# Shaping a helical minibinder against Endonuclease III

The starting design is a 69-residue minibinder with two helices, modelled against the DNA repair enzyme Endonuclease III.

Target sequence: MKRNLAIKELFLEKFDKPVTELKFSNLYELIVCVMLSAQCTDKRVNLITPAFFKAFPSVKSLAKANLASVKSYIQSCSFFNNKAQNLIKMAQAVCENFNGEIPLNEKDLKSLAGVGQKTAHVVLIEWCGANFMAVDTHVFRVSHRLGLSKAKTPEATEEDLSRIFKDNLNYLHQAMVLFGRYTCKAKNPLCHLCFLYELCKSKDKKLKEKE

Starting design: QHHHHHSRREERREYERQFLRHQLDQLIRYLRRLMAKLAQTSNGAYRRSILAQIRETIARIIKVMRKLQ

Computed backbone of the complex, before any changes:
């Protein structure tokens, strides 16, 4: 309880209202970026999406796109075959069921092909500032290393983190993403630079070396 | 060779600057999105809200830039 509050406040202090590293100009571009980022680095997504958006500048254009053409633009992404199919299906559903406007609520977003809870929550966090704690691989690793959750799934982990932190979840989400990406790395975590070092009890903790 | 020992304080300072540079880049991109939203709306209340967010974002950019000096 008291330790969890200290962790929360340190994240909010060190990461002053952080934003996503994904590059996008509108809601259509955002949902495409987030769908592509599933098991693919934000860096990789940012490299491929300029050409993608030049070819498919709108949800309407993507809904009409040729599958082979979409695949050709995203070949370097993991699971690009499934992603290409889901991108077209998502765009078609937006056009057919939502009058060409990407919906901004959890239920309707999750009805779209390729849009699960994590994707829906990230879209709402980044577009609306919604109070969600989306759980990607970075948030999952960081939360488990810090002992904030023992849940086996991202969805259950999100429930744990939401209960513990309650508010500012949108900022805590992105703070934990950045922390996991650049500090609490999967391999060789930079524990000697970690502002949570003294609070961390992870088996993965790299002990500080004496000078 | 000037290595190893001086690097602990300098490593921490460079690490912290890395996060400040990252934050600055993200704030600039966010500001560009707010400017684009402003250009695409005529609703007065919505425009005032966007302008307030722009003002806040600029203040945050200035604060980060001061920390980087």
């Amino acid at each position: 309880m008291k330790r969890n509050l200290a962790i929360k406040e340190l994240f909010l202090e060190k990461f002053d209202k952080p934003v996503t590293e994904l590059k996008f100009s509108n809601l259509y571009e955002l949902i495409v970026c987030v769908m592509l980022s599933a098991q693919c680095t934000d860096k990789r997504v940012n490299l491929i999406t300029p050409a993608f958006f030049k070819a498919f500048p709108s949800v309407k254009s993507l809904a009409k796109a040729n599958l082979a053409s979409v695949k050709s633009y995203i070949q370097s992404c993991s699971f690009f075959n499934n992603k290409a199919q889901n991108l077209i299906k998502m765009a078609q559903a937006v056009c057919e069921n939502f009058n060409g406007e990407i919906p901004l609520n959890e239920k309707d977003l999750k009805s779209l092909a390729g849009v699960g809870q994590k994707t829906a929550h990230v879209v709402l966090i980044e577009w609306c500032g919604a109070n969600f704690m989306a759980v990607d691989t970075h948030v999952f690793r960081v939360s488990h290393r810090l002992g904030l959750s023992k849940a086996k799934t991202p969805e259950a982990t999100e429930e744990d983190l939401s209960r513990i932190f309650k508010d500012n979840l949108n900022y805590l989400h992105q703070a934990m993403v950045l922390f996991g990406r650049y500090t609490c790395k999967a391999k060789n975590p930079l524990c000697h630079l970690c502002f949570l070092y003294e609070l961390c009890k992870s088996k993965d903790k790299k002990l500080k070396e004496k000078e | 060779q000037h290595h190893h020992h001086h690097s602990r304080r300098e490593e921490r300072r460079e690490y912290e600057r890395q996060f400040l540079r990252h934050q600055l880049d993200q704030l600039i991109r966010y500001l560009r999105r707010l400017m684009a939203k402003l250009a695409q709306t005529s609703n007065g209340a919505y425009r005032r809200s966007i302008l307030a967010q722009i003002r806040e974002t600029i203040a945050r950019i200035i604060k980060v830039m001061r920390k980087l000096q």

Helix 1 makes most of the contacts. Its early turns lie against the target's His192 and Leu193, its middle passes target Val19 and Glu21, and its far end reaches target Phe24 and Trp127. Helix 2 meets the target loop at Asp16 and Lys17.

All structures here are computed, and every effect on binding is a judgment drawn from those models, not a measurement. Each round edits the best design so far, called the template.

## The two ends of the interface

Round 1 puts aspartate in place of Lys37 and asparagine in place of Arg60, and is predicted to weaken binding. In the template, Lys37 lies against target Trp127, while Arg60 hydrogen-bonds to the backbone of target Asp16 and Lys17. Both replacements are shorter and give up a positive charge, but the variant has no reliable pose to show which matters.

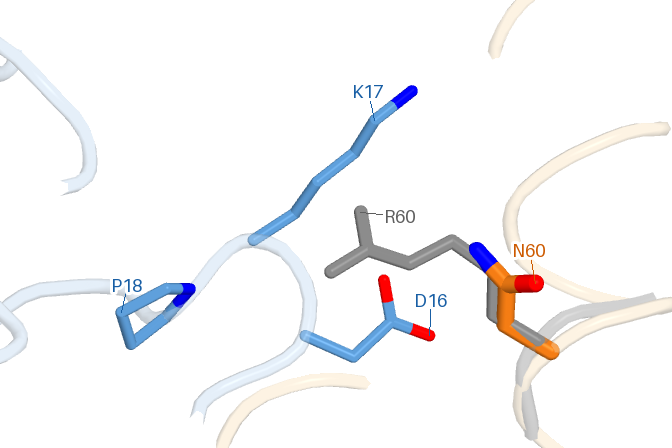
Asparagine in place of Arg60, overlaid on the template's pose near target Asp16, Lys17 and Pro18, with the old side chain gray, the new one orange and target residues blue. The close-ups each come from a single predicted structure, whose polar contacts are dashed; the discussion ignores those that don't recur across predictions.

Round 2 tries aspartate in place of Glu11 and serine in place of Tyr15. Predicted binding weakens, and the placement becomes uncertain. The original residues both rest on target Leu193, with Glu11 hydrogen-bonding to target His192 and Tyr15 to target Thr183. Shortening them may leave the leucine uncovered.

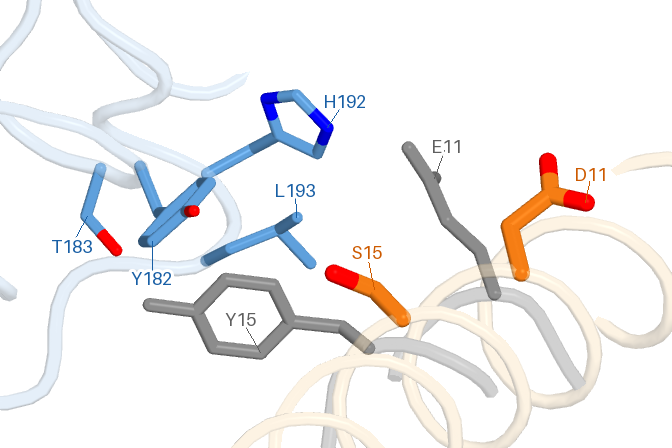
Serine in place of Tyr15 and aspartate in place of Glu11, near target Thr183, His192 and Leu193.

In round 3, methionine in place of Arg8, glutamate in place of Tyr15 and lysine in place of Arg60 are together predicted to weaken binding. Methionine cannot make Arg8's salt bridge to target Glu211, and glutamate brings charge to the greasy Leu193 patch. With no dependable pose, these remain only possible causes.

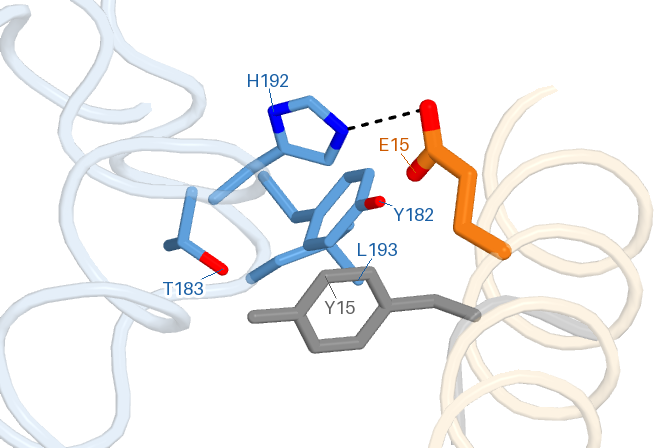
Glutamate in place of Tyr15, near target Tyr182, Thr183, His192 and Leu193.

## The target loop from Asp16 to Lys23

Round 4 introduces arginine in place of Glu11, histidine in place of Gln26 and lysine in place of Glu56. Binding is expected to weaken. Glu56 pairs with target Lys17 in the template, so reversing its charge could turn attraction into repulsion. Glu11's bond to target His192 and Gln26's fit against target Val19 and Glu21 are also at stake, but the variant's position is unresolved.

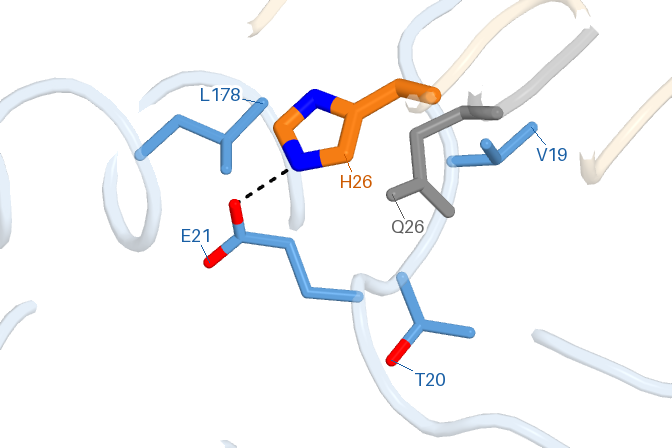
Histidine in place of Gln26, near target Val19, Thr20, Glu21 and Leu178.

Round 5, arginine in place of Gln53, leaves predicted binding essentially unchanged. Neither side chain holds a lasting contact with the target, which probably explains the indifference. The template stays.

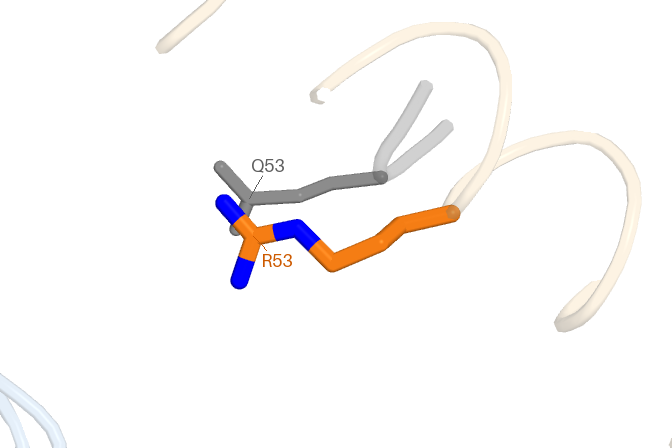
Arginine in place of Gln53, with no target residue close enough to draw.

Round 6 combines glutamine in place of Glu11, methionine in place of Gln26 and lysine in place of Arg29, and the prediction is weaker binding. The edits remove a charge beside target His192, a polar amide beside target Glu21, and the broad arginine tip near target Lys23. No trustworthy pose emerges to tell their effects apart.

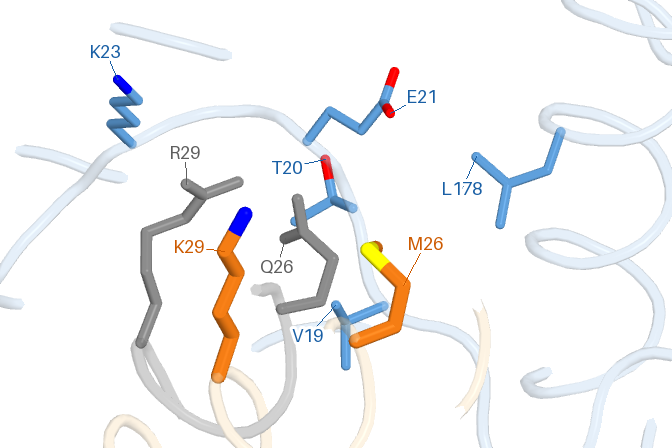
Methionine in place of Gln26 and lysine in place of Arg29, near target Val19, Glu21 and Lys23.

Round 7 puts arginine in place of His22 and serine in place of Arg60. The pair is predicted to strengthen binding greatly and becomes the template. His22 contacted target Glu21 and Leu178; the longer arginine lies against target Tyr182, whose aromatic ring is a natural partner for it. Ser60 hydrogen-bonds to target Asp16 and removes a positive charge from beside target Lys17. Binder Glu16 also gains a salt bridge to target Lys14. Either edit, or both, may be responsible.

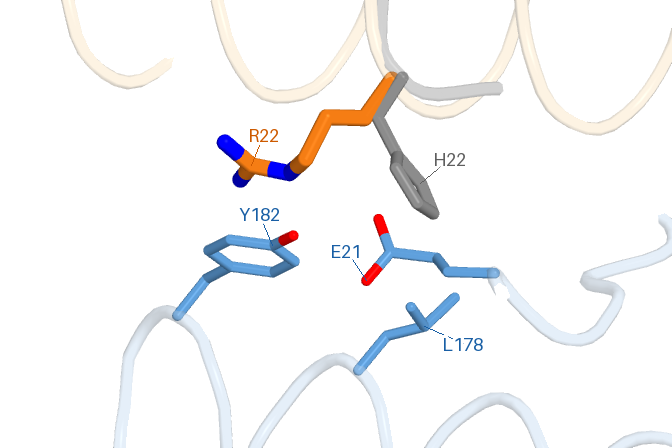
Arginine in place of His22, near target Glu21, Leu178 and Tyr182.

## The patch around Tyr182 and Leu193

Round 8 tries phenylalanine in place of Tyr15, tryptophan in place of Phe19 and lysine in place of Arg22, and is predicted to weaken binding. The new phenylalanine keeps target Leu193 but loses Thr183 and Leu190. The tryptophan reaches target Leu178 and Tyr182, and the lysine forms a salt bridge with target Glu21, while binder Glu16 loses its own. Added contacts do not guarantee a better prediction.

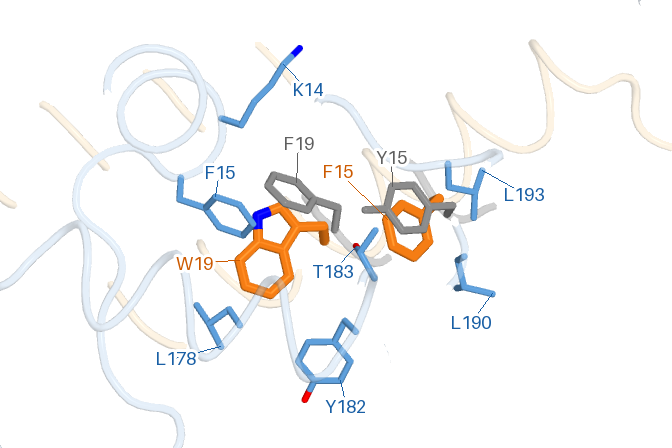
Phenylalanine in place of Tyr15 and tryptophan in place of Phe19, near target Phe15, Leu178, Tyr182 and Leu193.

Round 9 makes a single edit, isoleucine in place of Arg12, and predicted binding weakens sharply. Arginine hydrogen-bonds to the backbone of target His192 while lying along Leu193; isoleucine only grazes them. Even beside a leucine, this position appears to need reach and a hydrogen-bond donor.

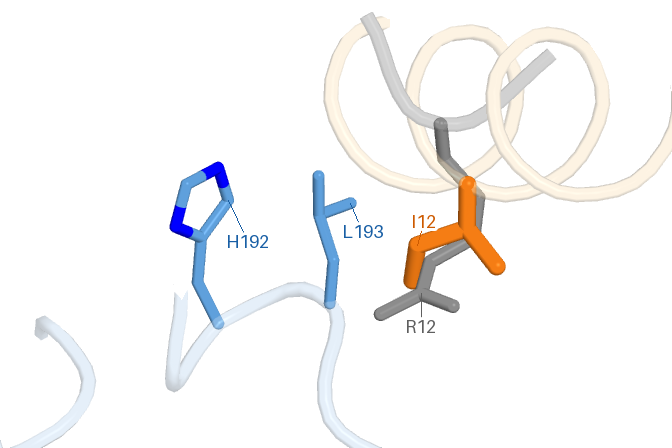
Isoleucine in place of Arg12, near target His192 and Leu193.

In round 10, histidine in place of Tyr15 and methionine in place of Gln26 are predicted to weaken binding by a wide margin. Histidine keeps the hydrogen bond to target Thr183 and still touches Leu193, but loses the packing against Thr183 and Leu190. Methionine cannot keep the bond that Gln26 makes in this template to the backbone of target Val19. Either loss could contribute.

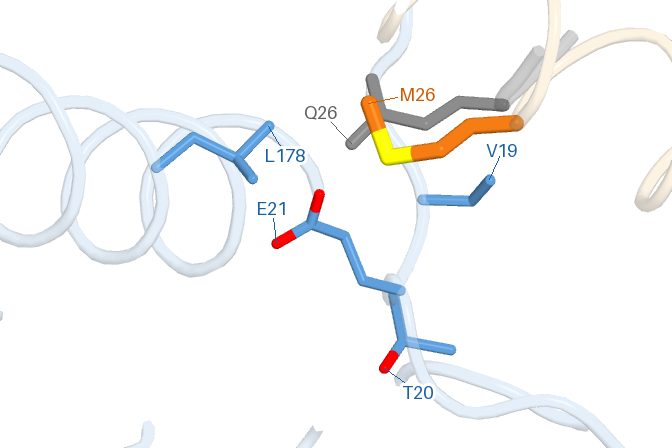
Methionine in place of Gln26, near target Val19, Thr20, Glu21 and Leu178.

## From Thr20 to Trp127

Round 11, arginine in place of Lys37, makes no appreciable difference to predicted binding. Both long, positive side chains rest on target Trp127 and hydrogen-bond to its backbone, so they seem interchangeable. The edit is not kept.

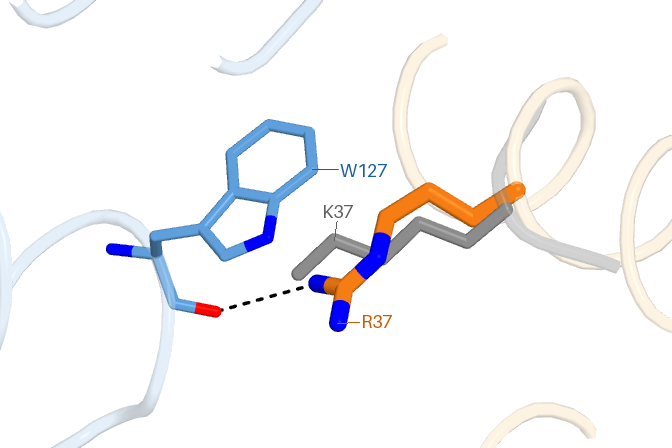
Arginine in place of Lys37, beside target Trp127.

Round 12 brings serine in place of Gln26, arginine in place of Tyr30 and, again, arginine in place of Lys37. This set is predicted to strengthen binding, and all three edits enter the template. The binder shifts: Ser26 bonds to the backbone of target Thr20, while binder Gln23 takes over the bond to Val19 and touches Pro18. Arg22 gains a salt bridge to target Glu21. Arg30 only brushes target Val19, where tyrosine had packed, and Arg37 stays on Trp127. Since Arg37 was neutral alone, the other two edits are the likelier source, perhaps by letting the helix reseat.

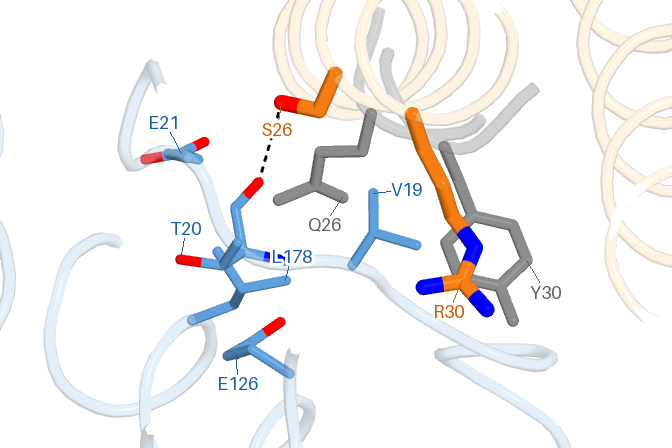
Serine in place of Gln26 and arginine in place of Tyr30, near target Val19, Thr20, Glu21 and Glu126.

Round 13 uses valine in place of Ser26, serine in place of Arg33 and glutamine in place of Lys63. Much weaker binding is predicted. Valine touches target Val19 and Glu21 but has no hydroxyl for the Thr20 backbone. Ser33 contacts target Ser25 yet loses arginine's hold on Phe24, and Gln63 gives up the salt bridge to target Asp16. The cost may be shared.

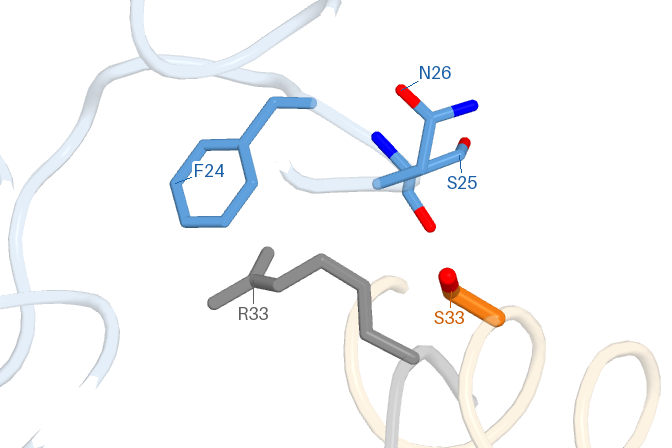
Serine in place of Arg33, near target Phe24, Ser25 and Asn26.

With aspartate in place of Glu16, alanine in place of Arg30 and lysine in place of Arg33, round 14 is also expected to weaken binding. The shorter aspartate loses the salt bridge to target Lys14, and Lys33 keeps no stable contact where arginine held target Phe24 and Ser25. Ala30, like its predecessor, hardly meets the target. Preserving charge evidently need not preserve a contact.

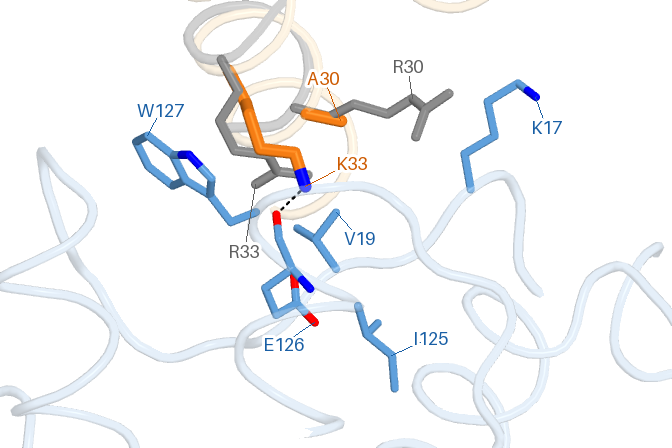
Lysine in place of Arg33 and alanine in place of Arg30, with the old binder overlaid on the new pose near target Val19, Glu126 and Trp127.

## The aromatic contacts along helix 1

Round 15 tests phenylalanine in place of Tyr15 alone. It is predicted to strengthen binding and is carried forward. The hydrogen bond to target Thr183 disappears, but the ring now packs against target Tyr182 and Thr183 as well as Leu193, and binder Arg22 gains a hydrogen bond to Tyr182. Nonpolar fit seems to count for more than the hydroxyl. The same edit was part of round 8's setback, which may therefore reflect its companion edits or the earlier template.

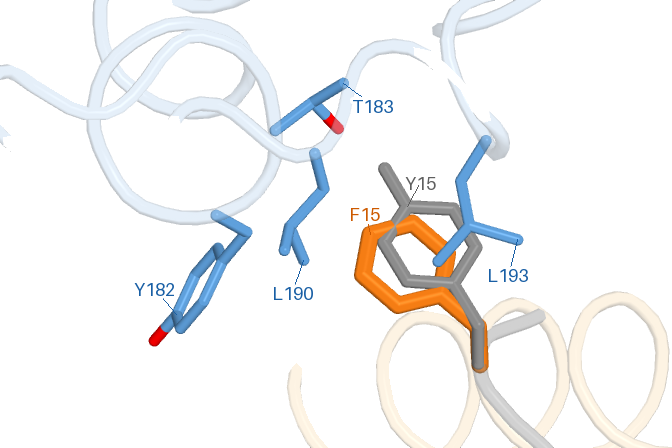
Phenylalanine in place of Tyr15, near target Tyr182, Thr183, Leu190 and Leu193.

Round 16 puts tyrosine in place of His3, glutamine in place of Arg33 and arginine in place of Gln53. Predicted binding holds about level, so the template stands. Position 3 remains without a stable contact. Gln33 loses the backbone bond to target Phe24 but packs on Phe24 and Trp127, while Arg53 now bonds to the backbone of target Glu126 and Trp127. Gains and losses may cancel.

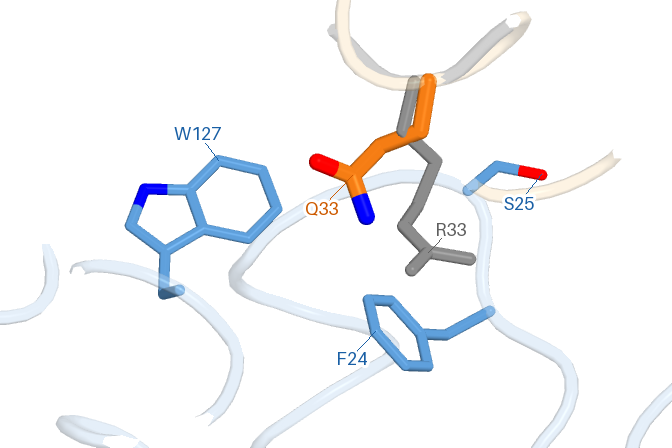
Glutamine in place of Arg33, near target Phe24, Ser25 and Trp127.

## What this target wants from a binder

The best design is the template from round 15, predicted to bind far more strongly than the start, with a confidently modelled interface. It carries Phe15, Arg22, Ser26, Arg30, Arg37 and Ser60.

Final design: QHHHHHSRREERREFERQFLRRQLDSLIRRLRRLMARLAQTSNGAYRRSILAQIRETIASIIKVMRKLQ

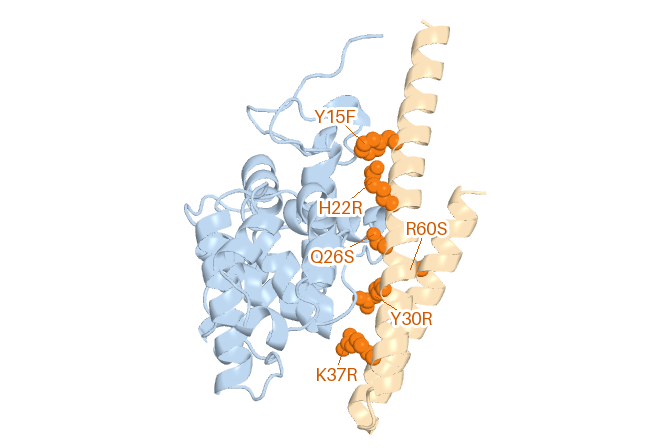
The final complex, with the target pale blue, the binder pale orange and the side chains that differ from the start as orange spheres.

The clearest preferences come from single edits. The predictions favor arginine at binder position 12, reaching the backbone of target His192, and phenylalanine at 15, against target Tyr182, Thr183 and Leu193. At 37, either lysine or arginine suits target Trp127.

More tentatively, combined edits favor arginine at binder position 22, between target Glu21 and Tyr182, and a small hydrogen-bond donor at 26 for the Thr20 backbone. Position 33 seems to want a side chain that stays on target Phe24, as arginine and glutamine do. Serine at 60 arrives with an improvement, though its contact does not last. The favored design also keeps binder Glu11 at target His192, and pairs binder Glu56 and Lys63 with target Lys17 and Asp16.

The predictions argue against a short, greasy residue at 12. With less certainty, they discourage small or strongly polar residues at 15, nonpolar ones at 26, and edits that shorten, neutralize or reverse the binder's salt-bridging side chains.